Minibinder variants against an Oryzias CARD domain-containing protein

The target was a CARD domain-containing protein from Oryzias.

Target sequence: TRQQPPPPSMVRDFVQKYKMELITSVADPDPLFDLLLHKKVLSDHSYSEIKALPTDEKKMSKLLMGPYLEAKPACDIVYDFLKKEQPYLVFDLLQK

Starting binder sequence: NPNSGAARARRARLRRATKRFYRLKRKFRRAQRDPDFARRLQAGEPATPAELRLLRQLVRAYRRLNRAKEEVQ

Structure prediction before any mutation:
């Protein structure tokens, strides 16, 4: 039988591996930004800069292409949010 | 122009995309009653062909909903 890959490496790799798909597929991301502010992943300044952008795609692009998710704990928070809120998207991307 | 024919068409597409997405989301929720599907979902294991078809339908419906929302704005 096939063994599962270790969860921490897979979770970090997920956000980085699929960032382009996530930029175009995650809508209404404000709750994610609120969570990241609460968890201190985003400063007040970075949060305000992202929220000021005109579209969900631009907001997600700024988040995912910027420096905010370099650390594993930040990637874990994003993954857990997506798995809870959009499990179909996460599971579909894992089938690639 | 909020009363144009084009604007009404954009809103109609949004309504249809919303209905389709939530219908598929309910189907996805019901499919999770199968404990093997729930396990595969949680662990990220390979989906069955039927599960993959449902996932692809749902992801496409979500993308269409997002596009329709953007068009209305």
């Amino acid at each position: 039988t096939r063994q599962q890959p270790p969860p921490p490496s897979m979770v970090r790799d997920f956000v980085q591996k699929y960032k382009m798909e996530l930029i175009t597929s995650v809508a209404d991301p404000d709750p994610l930004f609120d969570l990241l502010l609460h968890k201190k992943v985003l400063s007040d300044h970075s949060y305000s800069e992202i929220k000021a952008l005109p579209t969900d795609e631009k907001k997600m692009s700024k988040l995912l292409m910027g420096p905010y998710l370099e650390a594993k704990p930040a990637c874990d928070i994003v993954y857990d949010f997506l798995k809870k809120e959009q499990p179909y998207l996460v599971f579909d991307l894992l089938q690639k | 122009n909020p009363n144009s024919g084009a604007a009404r068409a954009r809103r109609a597409r949004l309504r249809r995309a919303t209905k389709r997405f939530y219908r598929l989301k309910r189907k996805f929720r019901r499919a999770q009653r199968d404990p093997d599907f729930a396990r595969r979902l949680q662990a990220g294991e390979p989906a069955t062909p039927a599960e993959l078809r449902l996932l692809r339908q749902l992801v496409r419906a979500y993308r269409r909903l997002n596009r329709a929302k953007e068009e209305v704005q």

All structures and outcomes below were predicted by a model, so experiments might show different effects on binding.

The first variant introduced Y62A into helix 3 of the starting binder, and the modelled interface improved greatly. Tyr62 had hydrogen-bonded to target Gln86 and rested against it and Tyr88, whereas alanine only grazed target Thr24, Ser25 and Ala27. The binder shifted: its Phe21 reached target Ala27, its Arg63 settled against Ser25, and its Asn66 bonded to the Thr24 backbone, while some contacts with target Phe91 and Gln95 were lost. Removing the ring probably let helix 3 sit closer to the target. This variant became the reference.

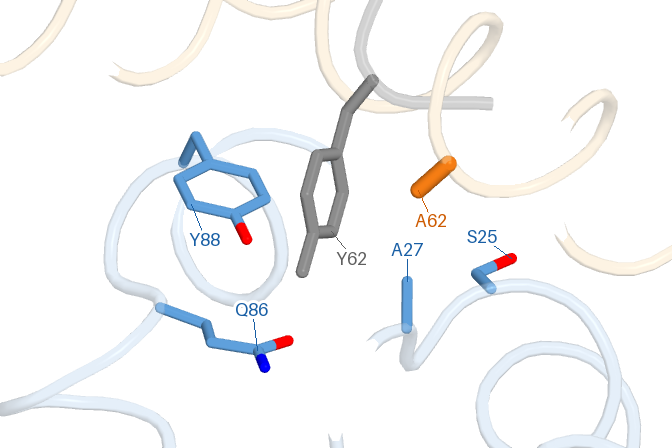
Y62A beside target Ser25, Ala27, Gln86 and Tyr88, with the old side chain in gray, the new one in orange and target residues in blue. Dashes in these pictures mark polar contacts in a single prediction; some don't hold up in repeat predictions, and the text doesn't count them.

Q42F, in helix 2, had an essentially neutral predicted effect. Gln42 had made only faint contact with target Lys83. Phe42 formed a hydrogen bond to that lysine through its backbone, which requires no aromatic ring, and binder Arg56 lost its salt bridge to target Asp92. The reference was kept.

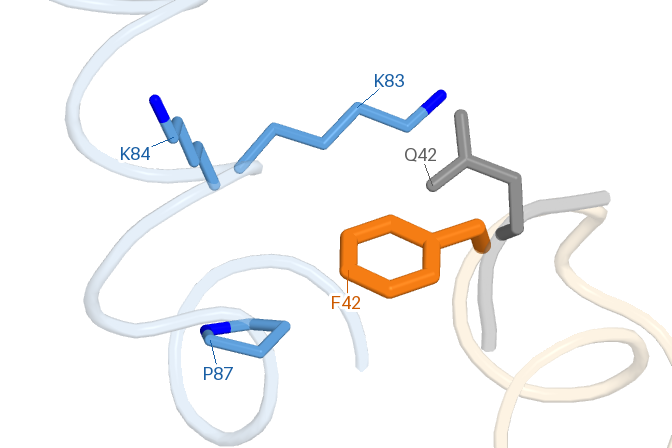
Q42F with target Lys83, Lys84 and Pro87.

The calculation disfavored N66T, in helix 3. Asn66 had hydrogen-bonded to the backbone of target Thr24 and Val26 and lain against Ala27. Threonine made only glancing contacts, and the salt bridge from binder Lys69 to target Asp56 also disappeared. Its shorter, branched side chain probably could not reach the backbone groups that the amide had paired with. Asn66 stayed.

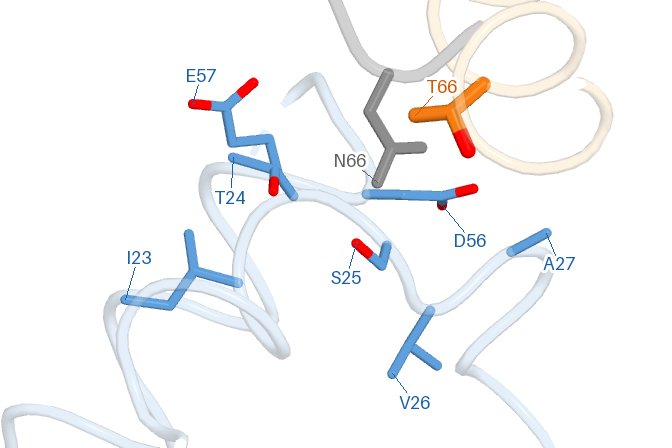
N66T with target Thr24, Val26, Ala27 and Asp56.

With A62W, the modelled interface deteriorated sharply. Unlike the lightly touching alanine, tryptophan pressed against target Ala27 and bonded to the Ser25 backbone. However, binder Asn66 lost its bond to target Val26, and binder Arg63 no longer rested on Ser25. The indole seemed to make its own contacts at its neighbors' expense, and the reference retained alanine.

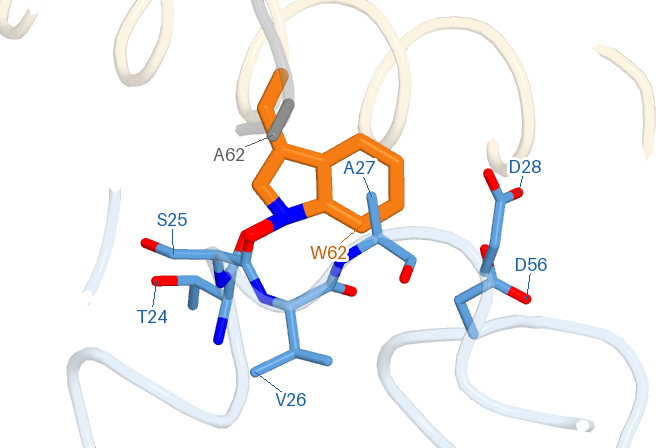
A62W with the target stretch from Thr24 to Asp28.

The predicted effect of L55V, in helix 3, was positive. Leucine had contacted target Tyr88 and Phe91; valine kept both and added Asp92, although binder Glu70 lost its packing with target Glu57. The more compact hydrophobic side chain may have fitted more closely against this target helix. L55V joined Y62A in the reference.

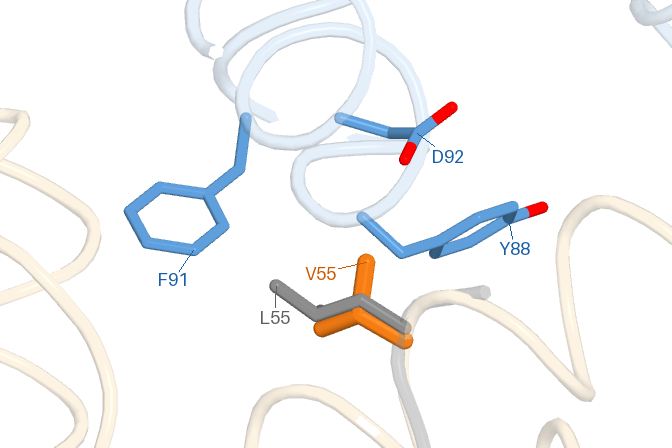
L55V with target Tyr88, Phe91 and Asp92.

F28V, in helix 1, was disfavored by the calculation. The phenyl ring had covered target Pro87 and Tyr88, while valine scarcely reached Tyr88. Binder Val55 also lost contact with target Phe91 and Asp92. A new salt bridge between binder Lys25 and target Asp28 apparently did not make up for the missing nonpolar contact, and Phe28 was retained.

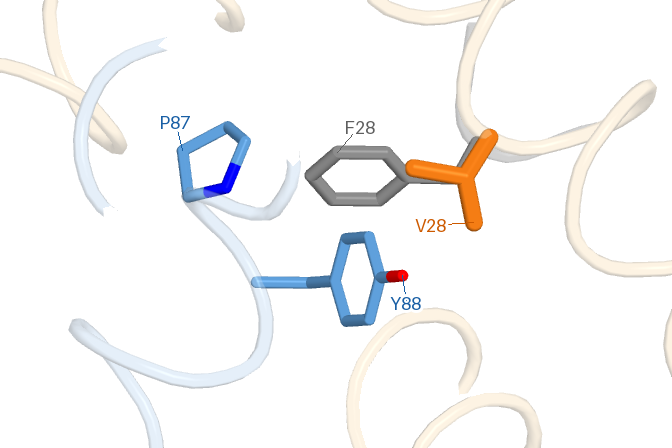
F28V with target Pro87 and Tyr88.

For L58F, in helix 3, the predicted effect was negative. Both side chains lay against target Tyr88, so the larger ring found no new partner, and binder Asn66 lost its contact with target Ala27. The extra bulk may have disturbed the seating of the helix, though the contacts offered only a partial explanation. Leucine remained.

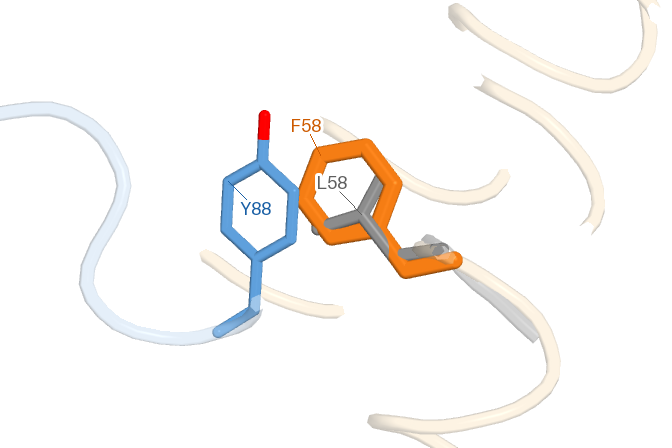
L58F with target Tyr88.

F21M+A62F, spanning helices 1 and 3, made the modelled interface deteriorate greatly. Met21 gave up the contact of Phe21 with target Ala27 and only brushed Tyr88. Phe62 reached target Ala27, Gln86 and Tyr88, while binder Val59 lost Tyr88. The result agreed with the poor showing of other aromatic residues at position 62, but the share due to F21M could not be separated. Neither mutation was kept.

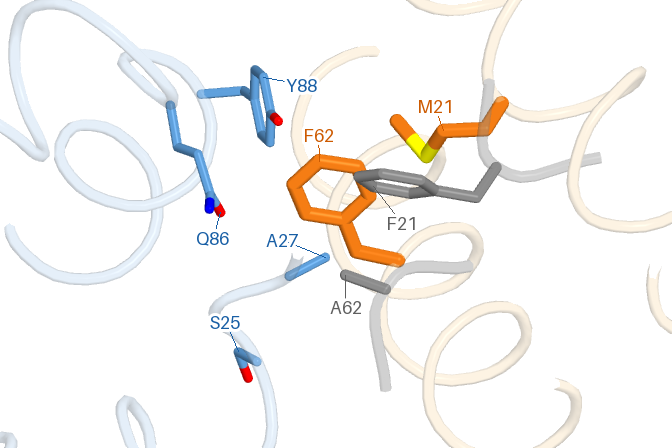
F21M+A62F with target Ser25, Ala27, Gln86 and Tyr88.

N66H had a negative predicted effect. Histidine preserved the bond to the target Val26 backbone and touched Ala27 and Asp56, but lacked the bond to Thr24. As with threonine, binder Lys69 lost its salt bridge to target Asp56. Asparagine stayed in the reference; its amide, able to both donate and accept hydrogen bonds, appeared better matched to this stretch of backbone.

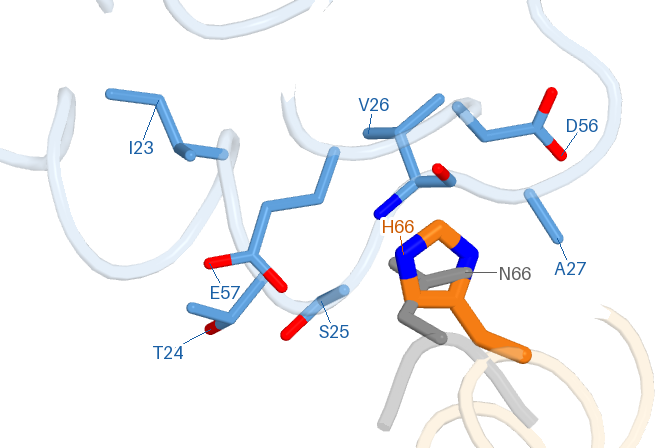
N66H with target Thr24, Val26, Ala27 and Asp56.

The calculation strongly disfavored L41R+V59I. In helix 2, Leu41 had leaned on target Phe91 and made a backbone hydrogen bond to Lys83; arginine kept only a trace of the Phe91 contact. In helix 3, Ile59 held target Leu89 and Asp92 but lost the contact valine had made with Tyr88. A charge beside a hydrophobic patch was a plausible cause, although this pair alone could not establish it. Both mutations were dropped.

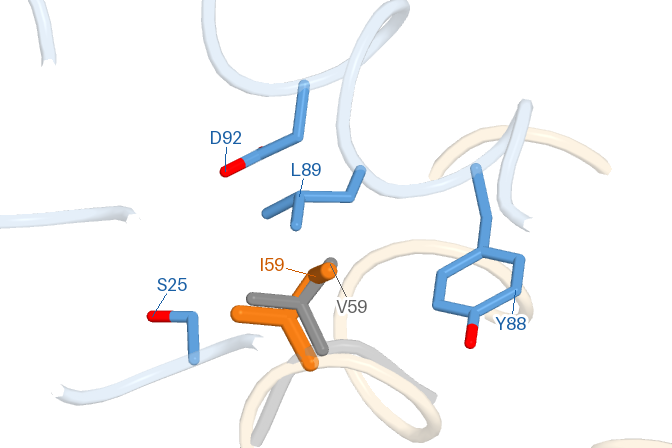
V59I, from L41R+V59I, with target Ser25, Tyr88, Leu89 and Asp92.

K25E+Q73Y left the modelled interface about as favorable as before. Lys25, in helix 1, had only skimmed target Glu85 and Tyr88, and glutamate found no lasting partner. At the binder's C-terminus, tyrosine touched target Pro54 and Thr55 more loosely than Gln73 had. Both positions seemed peripheral, and the reference stood.

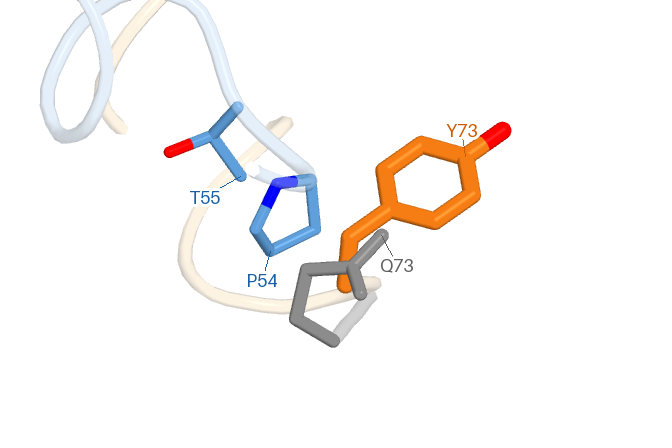
Q73Y, from K25E+Q73Y, with target Pro54 and Thr55.

The calculation was indifferent to R67L, in helix 3. Neither arginine nor leucine engaged the target consistently, which probably explained why removing a charge mattered so little. The mutation was not carried forward.

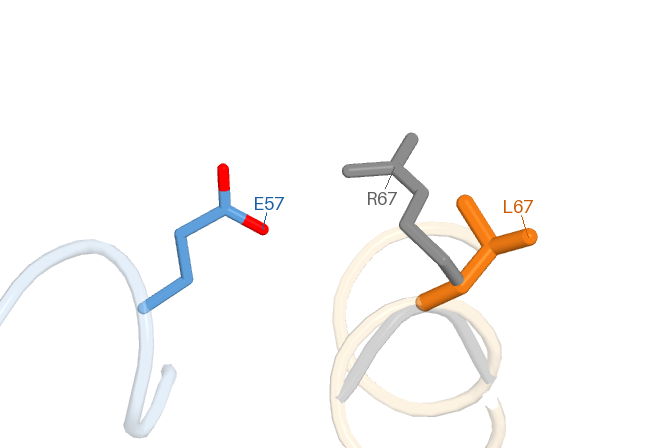
R67L with target Glu57.

L41V+A47L improved the modelled interface. Val41 lost the backbone bond to target Lys83 but contacted Pro87 as well as Phe91. Leu47, in the loop after helix 2, met target Phe91 as alanine had, now with a larger nonpolar surface. Binder Gln42 gained packing and a further hydrogen bond with target Lys83, while binder Val55 let go of Phe91 and Asp92. Together the mutations may have covered the hydrophobic patch better, and both entered the reference.

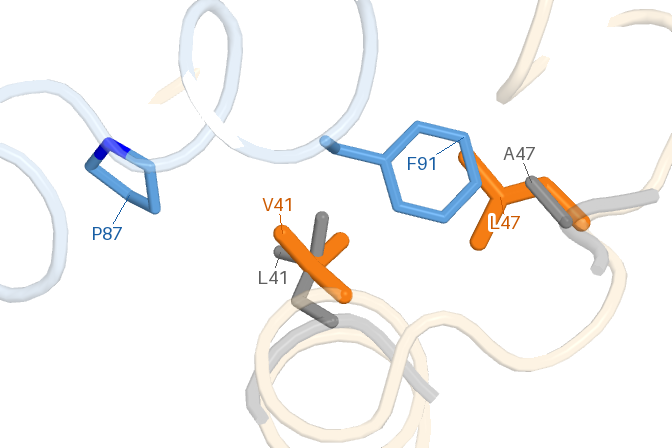
L41V+A47L with target Pro87 and Phe91.

K69T, near the end of helix 3, was neutral in the calculation. Threonine kept the contact with target Thr55 but gave up the salt bridge to Asp56, and binder Tyr22 lost its hydrogen bond to target Asp28. The bridge thus looked dispensable, suggesting that its loss had not been the main cost of the mutations at position 66. The reference kept Lys69.

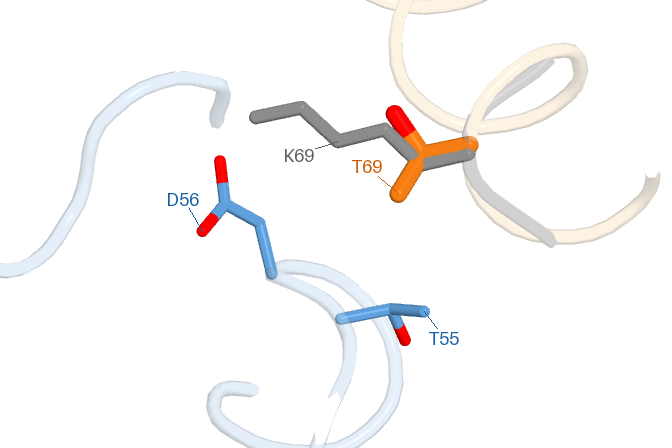
K69T with target Thr55 and Asp56.

The modelled interface deteriorated with V55S+R56E, in helix 3. Serine still contacted target Tyr88, and Glu56, like arginine, hardly touched target Asp92. Farther away, binder Val41 lost target Pro87, and the backbone of binder Gln42 lost its bond to Lys83. A polar group against the aromatic patch, or an acid near Asp92, could each have been responsible. The pair was set aside.

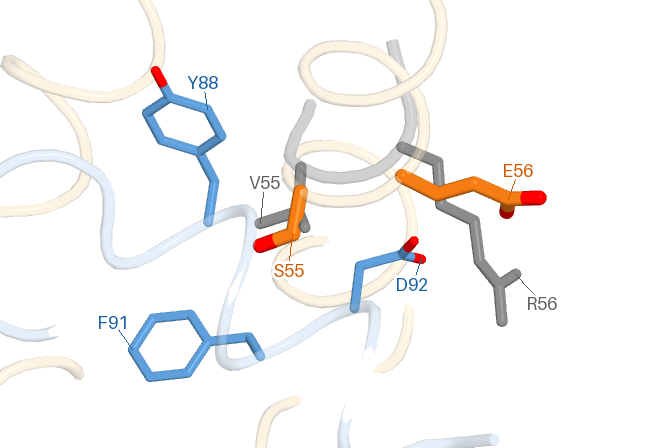
V55S+R56E with target Tyr88, Phe91 and Asp92.

V55Y+R63Q, also in helix 3, had a strongly negative predicted effect. In the reference, Val55 sat against target Tyr88, and Arg63 touched and hydrogen-bonded to target Ser25. The variant could not be placed reliably on the target, so its contacts were unknown. Crowding by tyrosine and loss of the arginine interaction were both possible causes. Neither mutation was adopted.

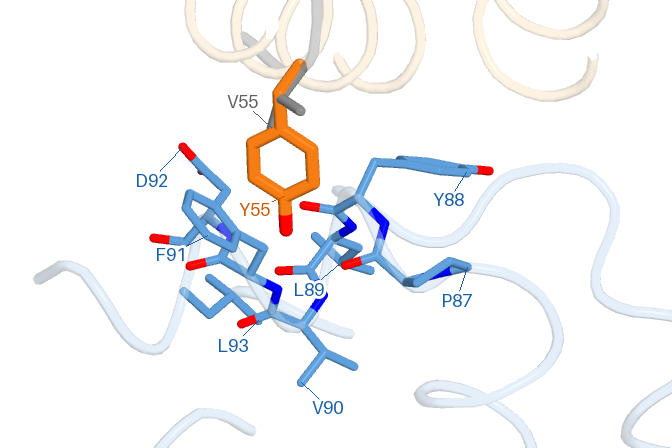
V55Y, with the variant laid onto the reference pose, among target residues Pro87 to Leu93.

P35E+V41L, both in helix 2, made no appreciable difference to the prediction. Position 35 had no persistent target contact before or after, and leucine met target Pro87 and Phe91 just as valine did. This hinted that Leu47 mattered more than Val41 in their earlier joint gain, although A47L was never tested alone. The reference was unchanged.

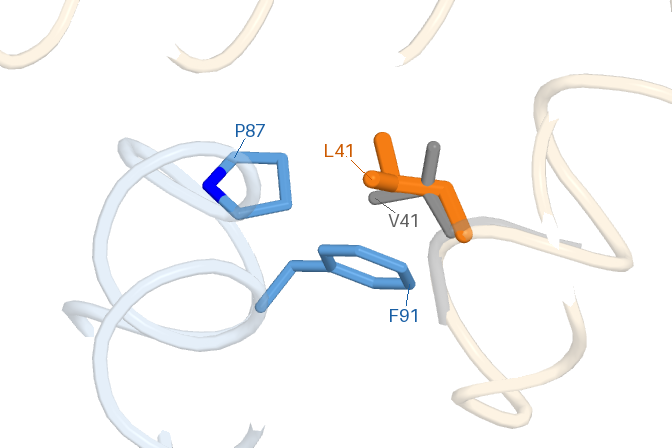
V41L, from P35E+V41L, with target Pro87 and Phe91.

V41M was neither favored nor disfavored by the calculation. Methionine maintained the contacts of valine with target Pro87 and Phe91, so this site appeared to accept nonpolar side chains of several shapes. Val41 stayed.

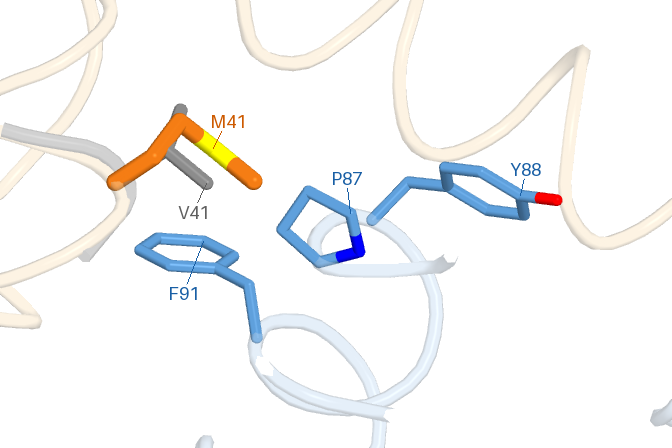
V41M with target Pro87, Tyr88 and Phe91.

V59I on its own had a neutral predicted effect and was not retained. Isoleucine, like valine, lay against target Tyr88, Leu89 and Asp92. This pointed to Arg41 as the likelier source of the large loss with L41R+V59I, though the reference had changed in between.

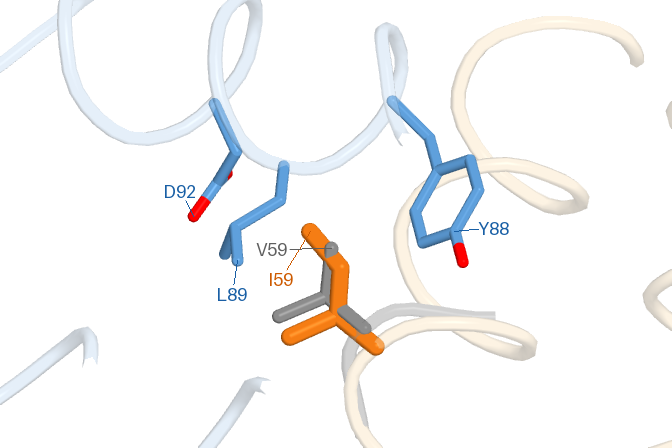
V59I with target Tyr88, Leu89 and Asp92.

The best design overall carried L41V+A47L+L55V+Y62A. The calculation strongly favored it over the starting binder, and its interface was predicted with confidence.

Final binder sequence: NPNSGAARARRARLRRATKRFYRLKRKFRRAQRDPDFARRVQAGEPLTPAELRLVRQLVRAARRLNRAKEEVQ

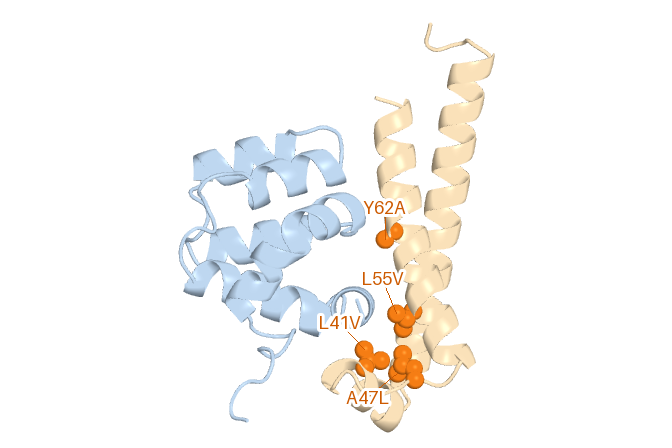
The whole final complex, with the target in pale blue, the binder in pale orange and the side chains that differ from the start as orange spheres.

The predictions favored a binder that covered target Pro87, Tyr88, Leu89 and Phe91 with hydrophobic side chains of suitable size. On the binder, this meant a large ring at Phe28, valine at 55, leucine at 58, and valine or isoleucine at 59. Leucine at 47 was favored in combination with valine, leucine or methionine at 41.

Along target Thr24 to Ala27, the predictions favored close approach and hydrogen bonds to the backbone. A small alanine at binder position 62 gave the largest gain, and Asn66 bonded to both target Thr24 and Val26. Binder Phe21 and Arg63 also contacted this stretch, but neither was tested alone. Binder positions 25, 35, 42, 67, 69 and 73 tolerated the mutations tried without benefit.

The calculations argued against aromatic residues at binder positions 58 and 62, a small side chain at 28, and replacement of Asn66. With less certainty, because the evidence came from paired mutations, they also disfavored arginine at 41, serine or tyrosine at 55, and glutamate at 56.